# Antibody changes at a helical site on Legionella Lgt1

A tyrosine at the end of a helix, met by both antibody chains, marked the site examined on the Lgt1 glycosyltransferase domain-containing protein from Legionella.

Target sequence: MTYNFNPHRHVKIWLSKDKDSFLNLENRVRLVKMRDDNPEDEITFIYDSSLLSARAQLELQTFCKQYGIIAKDVRTEIIPFCATDNQQTLIALYEDEIGNLDTGGNLAAASDILRWLKPVYDSGIYSDFDI

Starting antibody Fv: VH: QVQLQQSGAELARPGASVKLSCKASGYTSSYFIISWVKQRTGQGLEWIGENDFTQSITYHNEKFRGKATLTADKSSSTAYVQLSSLTSEDSAVYFCARTPYYGQIYYWGQGTLVTVSA VL: DVLMTQTPLSLPVSLGDQASISCRSSQSLVDEVFNNFLEWYLQKPGQSPKLLIYKASNRASGVPDRFSGSGSGTDFTLKISRVEAEDLGVYYCFQTQYPPQTFGGGTKLEIK

All structures and effects on binding were computed with a model, and none was measured. Numbering is sequential along each chain, with H: and L: marking the heavy and light chains and target residues left unprefixed. The target tyrosine, Tyr67, lay beside Lys65 and Gln66. Each round began from the best design so far, the incumbent.

## Round 1

H:serine 29 and H:serine 30 were both changed to asparagine. In CDR-H1, the first had no stable contact and the second grazed Glu42. Predicted affinity was essentially unchanged, and the incumbent stayed. Neither asparagine engaged the target, which probably explains the indifference.

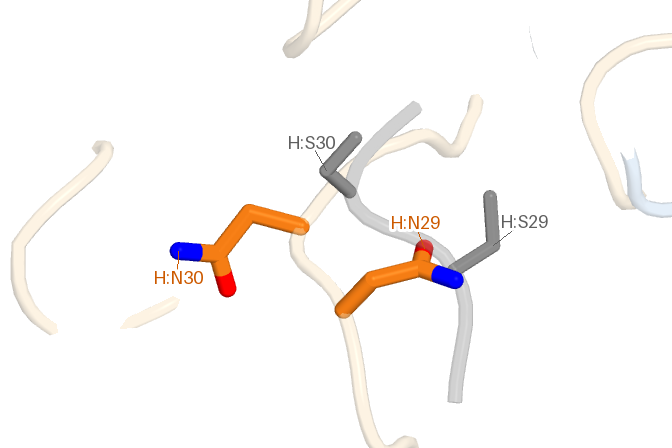
H:serine 29 and H:serine 30 to asparagine, with old side chains gray and new ones orange; target residues, blue in close-ups, are too distant to appear. In every panel, a dashed line is a polar contact in that particular model; the text counts only contacts that most of the models share.

## Round 2

H:serine 29 to asparagine was paired with L:valine 33 to alanine. The serine lacked a steady partner, whereas the CDR-L1 valine rested against Arg28 and Val29. The pair ranked worse and was discarded. L:Ala33 only brushed Val32 and Tyr67, and H:Asn29 grazed Glu40. Alanine was probably too short to cover the helix.

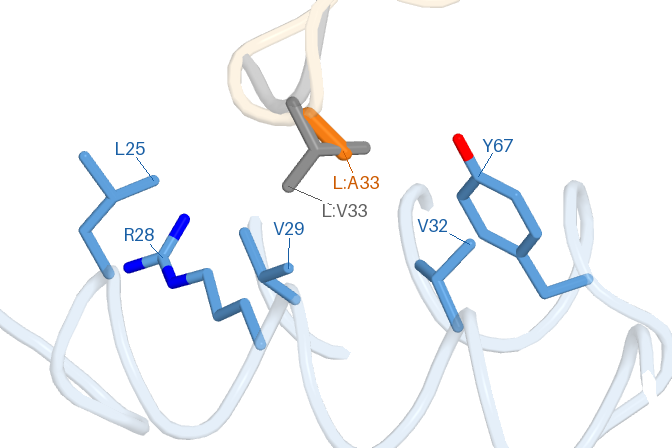
L:valine 33 to alanine, with Leu25, Arg28, Val29, Val32 and Tyr67.

## Round 3

H:serine 30 to asparagine accompanied H:glycine 103 to asparagine in CDR-H3. The old residues lightly touched Glu42 and Gln66, respectively. The design came out level in the prediction and was not adopted. Neither asparagine found a lasting partner in this setting.

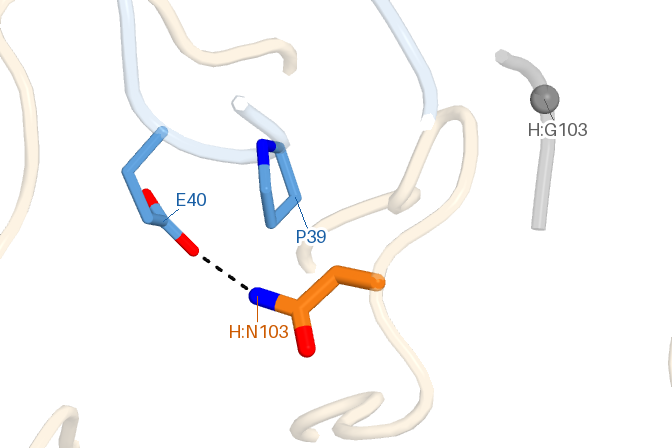
H:glycine 103 to asparagine, with Pro39 and Glu40.

## Round 4

The changes were H:serine 30 to arginine, H:tyrosine 59 to proline and L:phenylalanine 37 to serine. H:Ser30 had grazed Glu42, the CDR-H2 tyrosine lay against Lys65, and the phenylalanine covered Gln66 and Tyr67. Together they were expected to reduce affinity and were dropped.

H:Arg30 approached the likewise positive Arg9, and H:Pro59 scarcely reached Lys65. L:Ser37 hydrogen-bonded to Gln66 without replacing the ring's packing. Repulsion and lost aromatic contact could both have contributed.

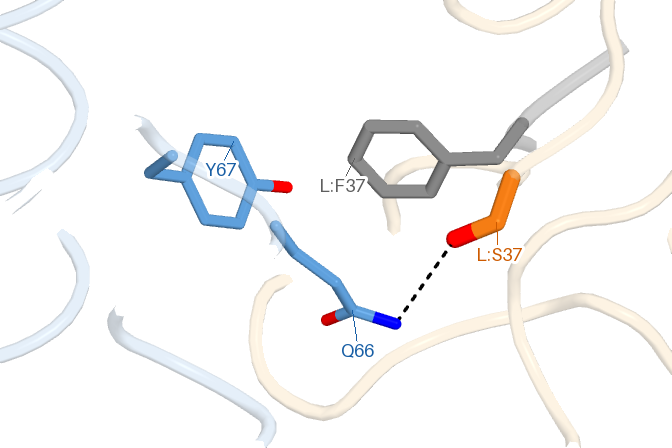
L:phenylalanine 37 to serine, with Gln66 and Tyr67.

## Round 5

This round combined H:tyrosine 59 to methionine, H:tyrosine 101 to arginine and L:phenylalanine 37 to proline. H:Tyr59 had contacted Lys65, and L:Phe37 both Gln66 and Tyr67. H:Tyr101 lay against Arg35, Asp41, Glu42 and Gly68, with a backbone hydrogen bond to the last. Predicted affinity decreased sharply, leaving the incumbent in place. The antibody could not be positioned reliably, so contacts could not explain the loss.

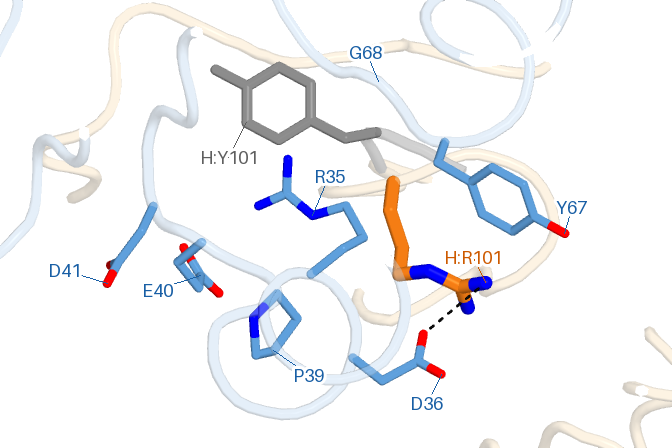
H:tyrosine 101 to arginine, with nearby residues including Arg35, Glu40 and Gly68.

## Round 6

Within CDR-H3, H:proline 100 to leucine joined H:tyrosine 101 to arginine. The proline had no stable contact, while the tyrosine spanned Arg35, Asp41, Glu42 and Gly68. This design ranked better and became the incumbent.

H:Arg101 formed a salt bridge with Glu40, hydrogen-bonded to the Pro39 backbone and lay against Pro39 and the similarly charged Arg35. H:Tyr102 gained a backbone hydrogen bond with Gln66, and H:Ile33 met Lys65. H:Leu100 had no steady partner, but removing proline may have let the loop settle. The arginine was evidently acceptable here, suggesting that the loss in round 5 depended on the surrounding residues.

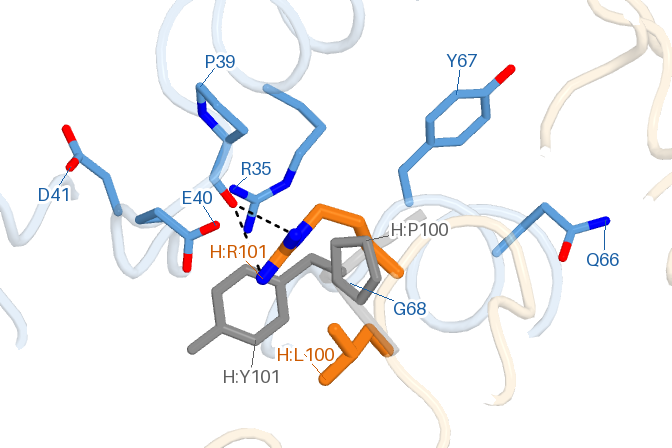
H:proline 100 to leucine and H:tyrosine 101 to arginine, with nearby residues including Arg35, Pro39 and Glu40.

## Round 7

L:asparagine 35 to isoleucine came with L:phenylalanine 37 to glutamine. The asparagine had hydrogen-bonded to Tyr67, and the ring rested on Gln66 and Tyr67. The design came out far behind in the prediction and was set aside.

L:Ile35 contacted Val32 and Tyr67 without the hydrogen bond, while L:Gln37 hydrogen-bonded to Gln66 and Tyr67 but packed only against Gln66. H:Arg101 also lost its bond to Pro39. Exchanging the polar and nonpolar roles around Tyr67 apparently fitted poorly.

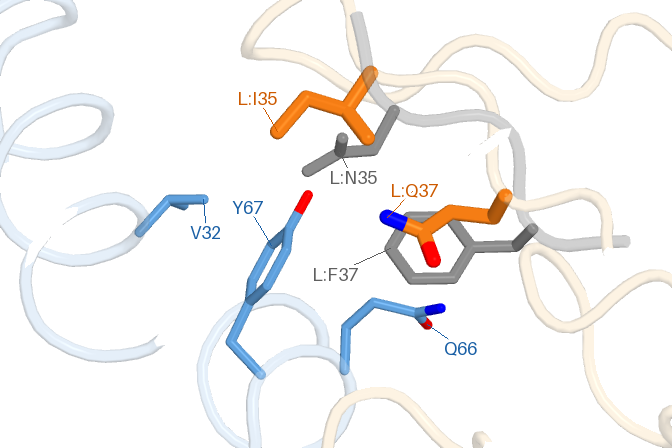
L:asparagine 35 to isoleucine and L:phenylalanine 37 to glutamine, with Val32, Gln66 and Tyr67.

## Round 8

H:serine 30 to asparagine and H:glycine 103 to asparagine were tried again. The serine now hydrogen-bonded to Glu42, and the glycine still grazed Gln66. Predicted affinity increased, and both changes were kept.

H:Asn30 packed against Glu42 as well as bonding to it, while H:Asn103 hydrogen-bonded to Lys65 and rested on Gln66. Since this pair was neutral in round 3, the altered CDR-H3 had probably brought these partners within reach.

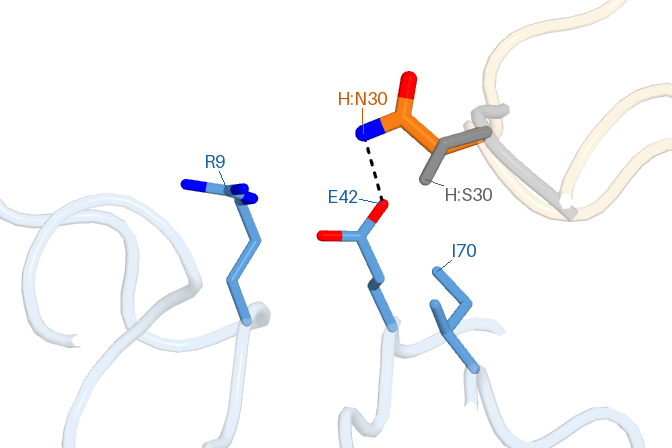
H:serine 30 to asparagine, with Arg9, Glu42 and Ile70.

## Round 9

The changes were L:leucine 29 to valine, L:asparagine 35 to aspartate and L:glutamine 101 to phenylalanine. The leucine had no stable contact, the asparagine hydrogen-bonded to Tyr67, and the CDR-L3 glutamine brushed Lys65. The set was expected to enhance affinity and was carried forward.

L:Asp35 kept the Tyr67 bond and added packing, whereas L:Val29 and L:Phe101 gained no contacts. Elsewhere, H:Gln55 engaged Gln61, and H:Asn103 lost its packing against Gln66. A closer fit at Tyr67 was a plausible cause, although no change was tested alone.

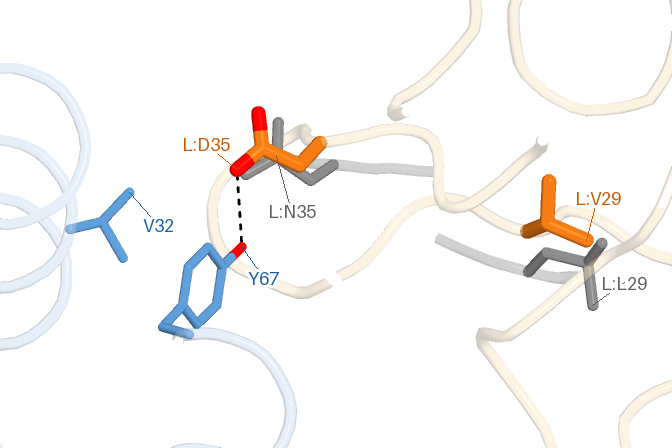
L:asparagine 35 to aspartate and L:leucine 29 to valine, with Val32 and Tyr67.

## Round 10

H:serine 29 to asparagine was combined with H:isoleucine 33 to valine and L:aspartate 31 to serine. H:Ser29 lacked a steady partner, H:Ile33 lay against Lys65, and L:Asp31 hydrogen-bonded to Tyr67. The design ranked about equally, so the incumbent remained. H:Asn29 skimmed Glu40, Asp41 and Glu42, and H:Val33 only grazed Lys65. L:Ser31 preserved the Tyr67 bond, suggesting that charge was dispensable there.

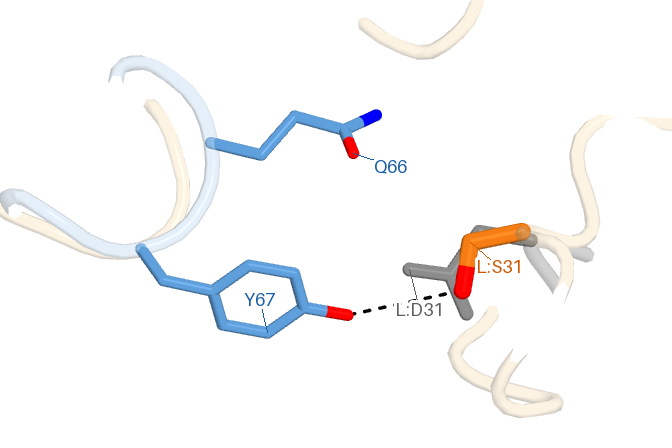
L:aspartate 31 to serine, with Gln66 and Tyr67.

## Round 11

H:serine 29 to asparagine and H:threonine 58 to isoleucine altered two residues without stable target contacts. They were expected neither to help nor to hurt and were not kept. H:Asn29 merely brushed Glu40 and H:Ile58 remained unengaged, consistent with peripheral positions.

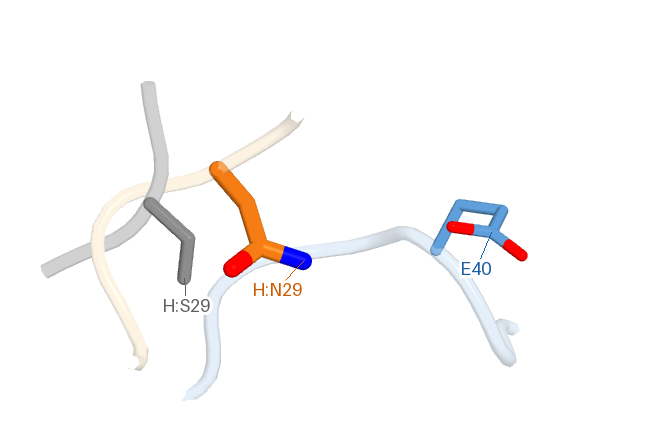
H:serine 29 to asparagine, with Glu40.

## Round 12

H:threonine 54 to isoleucine accompanied L:aspartate 35 to arginine. The CDR-H2 threonine had rested on Ile70, while the aspartate bonded to and packed against Tyr67. The pair was expected to hurt greatly and was rejected.

H:Ile54 lost Ile70. L:Arg35 contacted Val32 and Tyr67 and formed a salt bridge with Asp36, but lacked the Tyr67 hydrogen bond. That bond also disappeared in round 7, suggesting it mattered, although both rounds included another change.

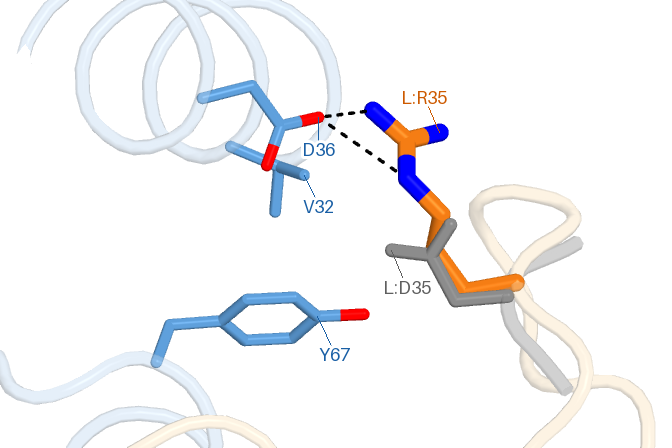
L:aspartate 35 to arginine, with Val32, Asp36 and Tyr67.

## Round 13

H:isoleucine 33 to valine and L:aspartate 31 to serine returned as a pair, replacing partners of Lys65 and Tyr67, respectively. Predicted affinity held roughly steady, and the incumbent was retained. Serine again kept the hydrogen bond, and valine's lighter contact with Lys65 seemed to cost little.

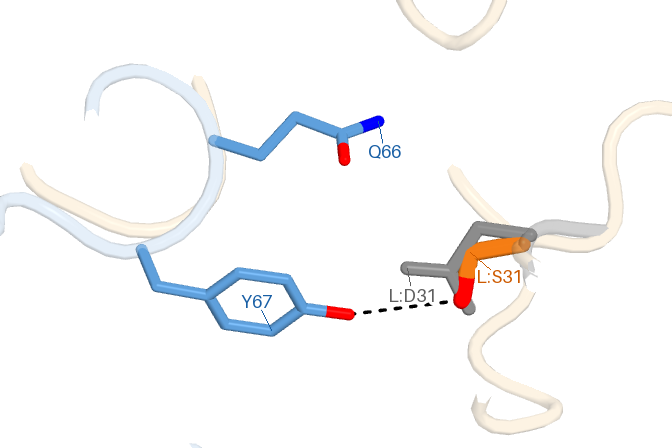
L:aspartate 31 to serine, beside Gln66 and Tyr67.

## Round 14

The changes were H:isoleucine 57 to lysine and L:glutamine 97 to leucine. The isoleucine had lain against Gln61, and the glutamine hydrogen-bonded to Gln66. The prediction showed a near tie, and neither was adopted. Both new residues only grazed those partners, but new hydrogen bonds from the H:Asn30 backbone to Glu42 and from H:Gln55 to the Ala71 backbone may have compensated.

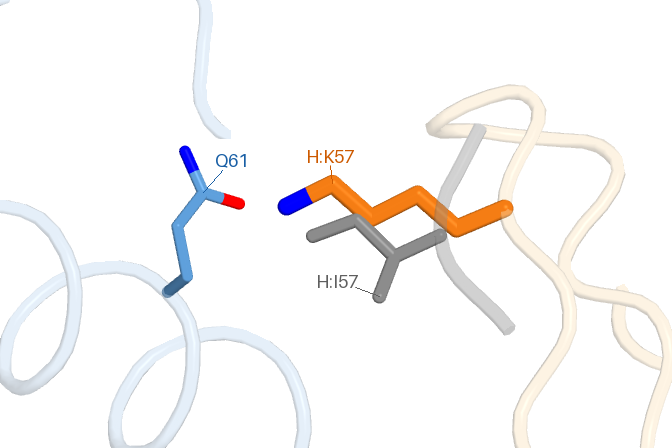
H:isoleucine 57 to lysine, with Gln61.

## Round 15

H:threonine 54 to asparagine was paired with H:tyrosine 102 to serine. The threonine had contacted Ile70. The tyrosine lay against Arg35 and Tyr67, hydrogen-bonded to Asp36 and shared a backbone bond with Gln66. The design ranked far worse and was discarded.

H:Ser102 retained only the backbone bond, H:Asn54 scarcely reached Ile70, and CDR-H1 lost contacts with Lys65. Removing the ring was probably costly, but its effect could not be separated from that of H:Asn54.

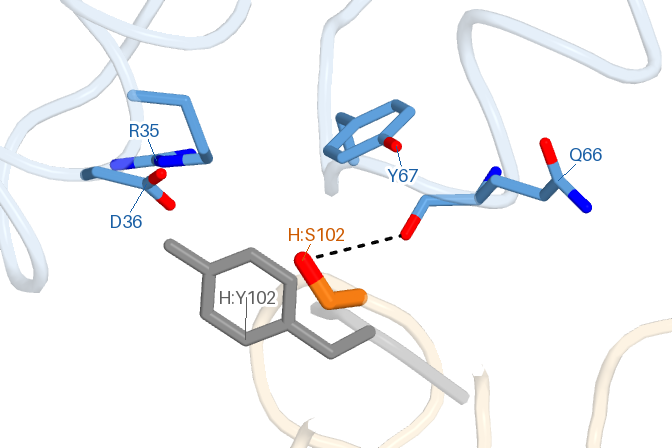
H:tyrosine 102 to serine, with Arg35, Asp36, Gln66 and Tyr67.

## Final design and target preferences

The round 9 design was the best overall: VH: QVQLQQSGAELARPGASVKLSCKASGYTSNYFIISWVKQRTGQGLEWIGENDFTQSITYHNEKFRGKATLTADKSSSTAYVQLSSLTSEDSAVYFCARTLRYNQIYYWGQGTLVTVSA VL: DVLMTQTPLSLPVSLGDQASISCRSSQSVVDEVFDNFLEWYLQKPGQSPKLLIYKASNRASGVPDRFSGSGSGTDFTLKISRVEAEDLGVYYCFQTQYPPFTFGGGTKLEIK

It ranked far better than the start in the prediction and carried H:Asn30, H:Leu100, H:Arg101, H:Asn103, L:Val29, L:Asp35 and L:Phe101.

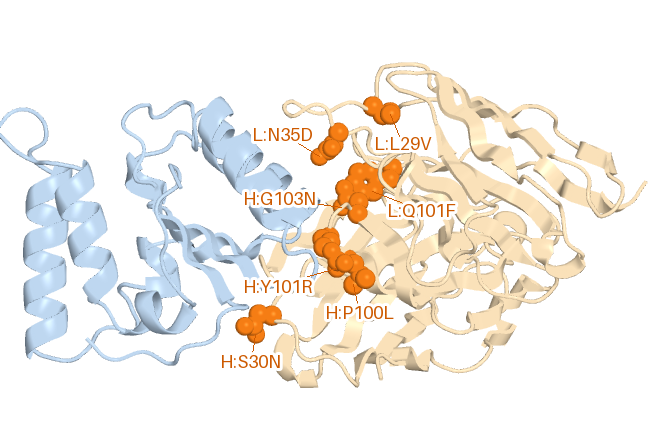
The final complex, with the target pale blue, the antibody pale orange and side chains differing from the start as orange spheres.

The predictions favored surrounding Tyr67 with aromatic rings at H:102 and L:37 and short hydrogen-bonding side chains at L:31 and L:35. They also favored H:Arg101 reaching Glu40, with leucine before it, and in that setting asparagines at H:30 and H:103 for Glu42 and Lys65. The preferred design retained L:Val33 against Arg28 and Val29, H:Thr54 against Ile70 and H:Tyr59 against Lys65. Salt bridges from H:Glu50 to Lys65, L:Glu32 to Arg28 and L:Lys55 to Asp36 persisted but were never tested.

Although every change came with others, the predictions argued against removing the rings around Tyr67, shrinking L:Val33, placing isoleucine or arginine at L:35, loosening the Ile70 contact or bringing positive charge near Arg9.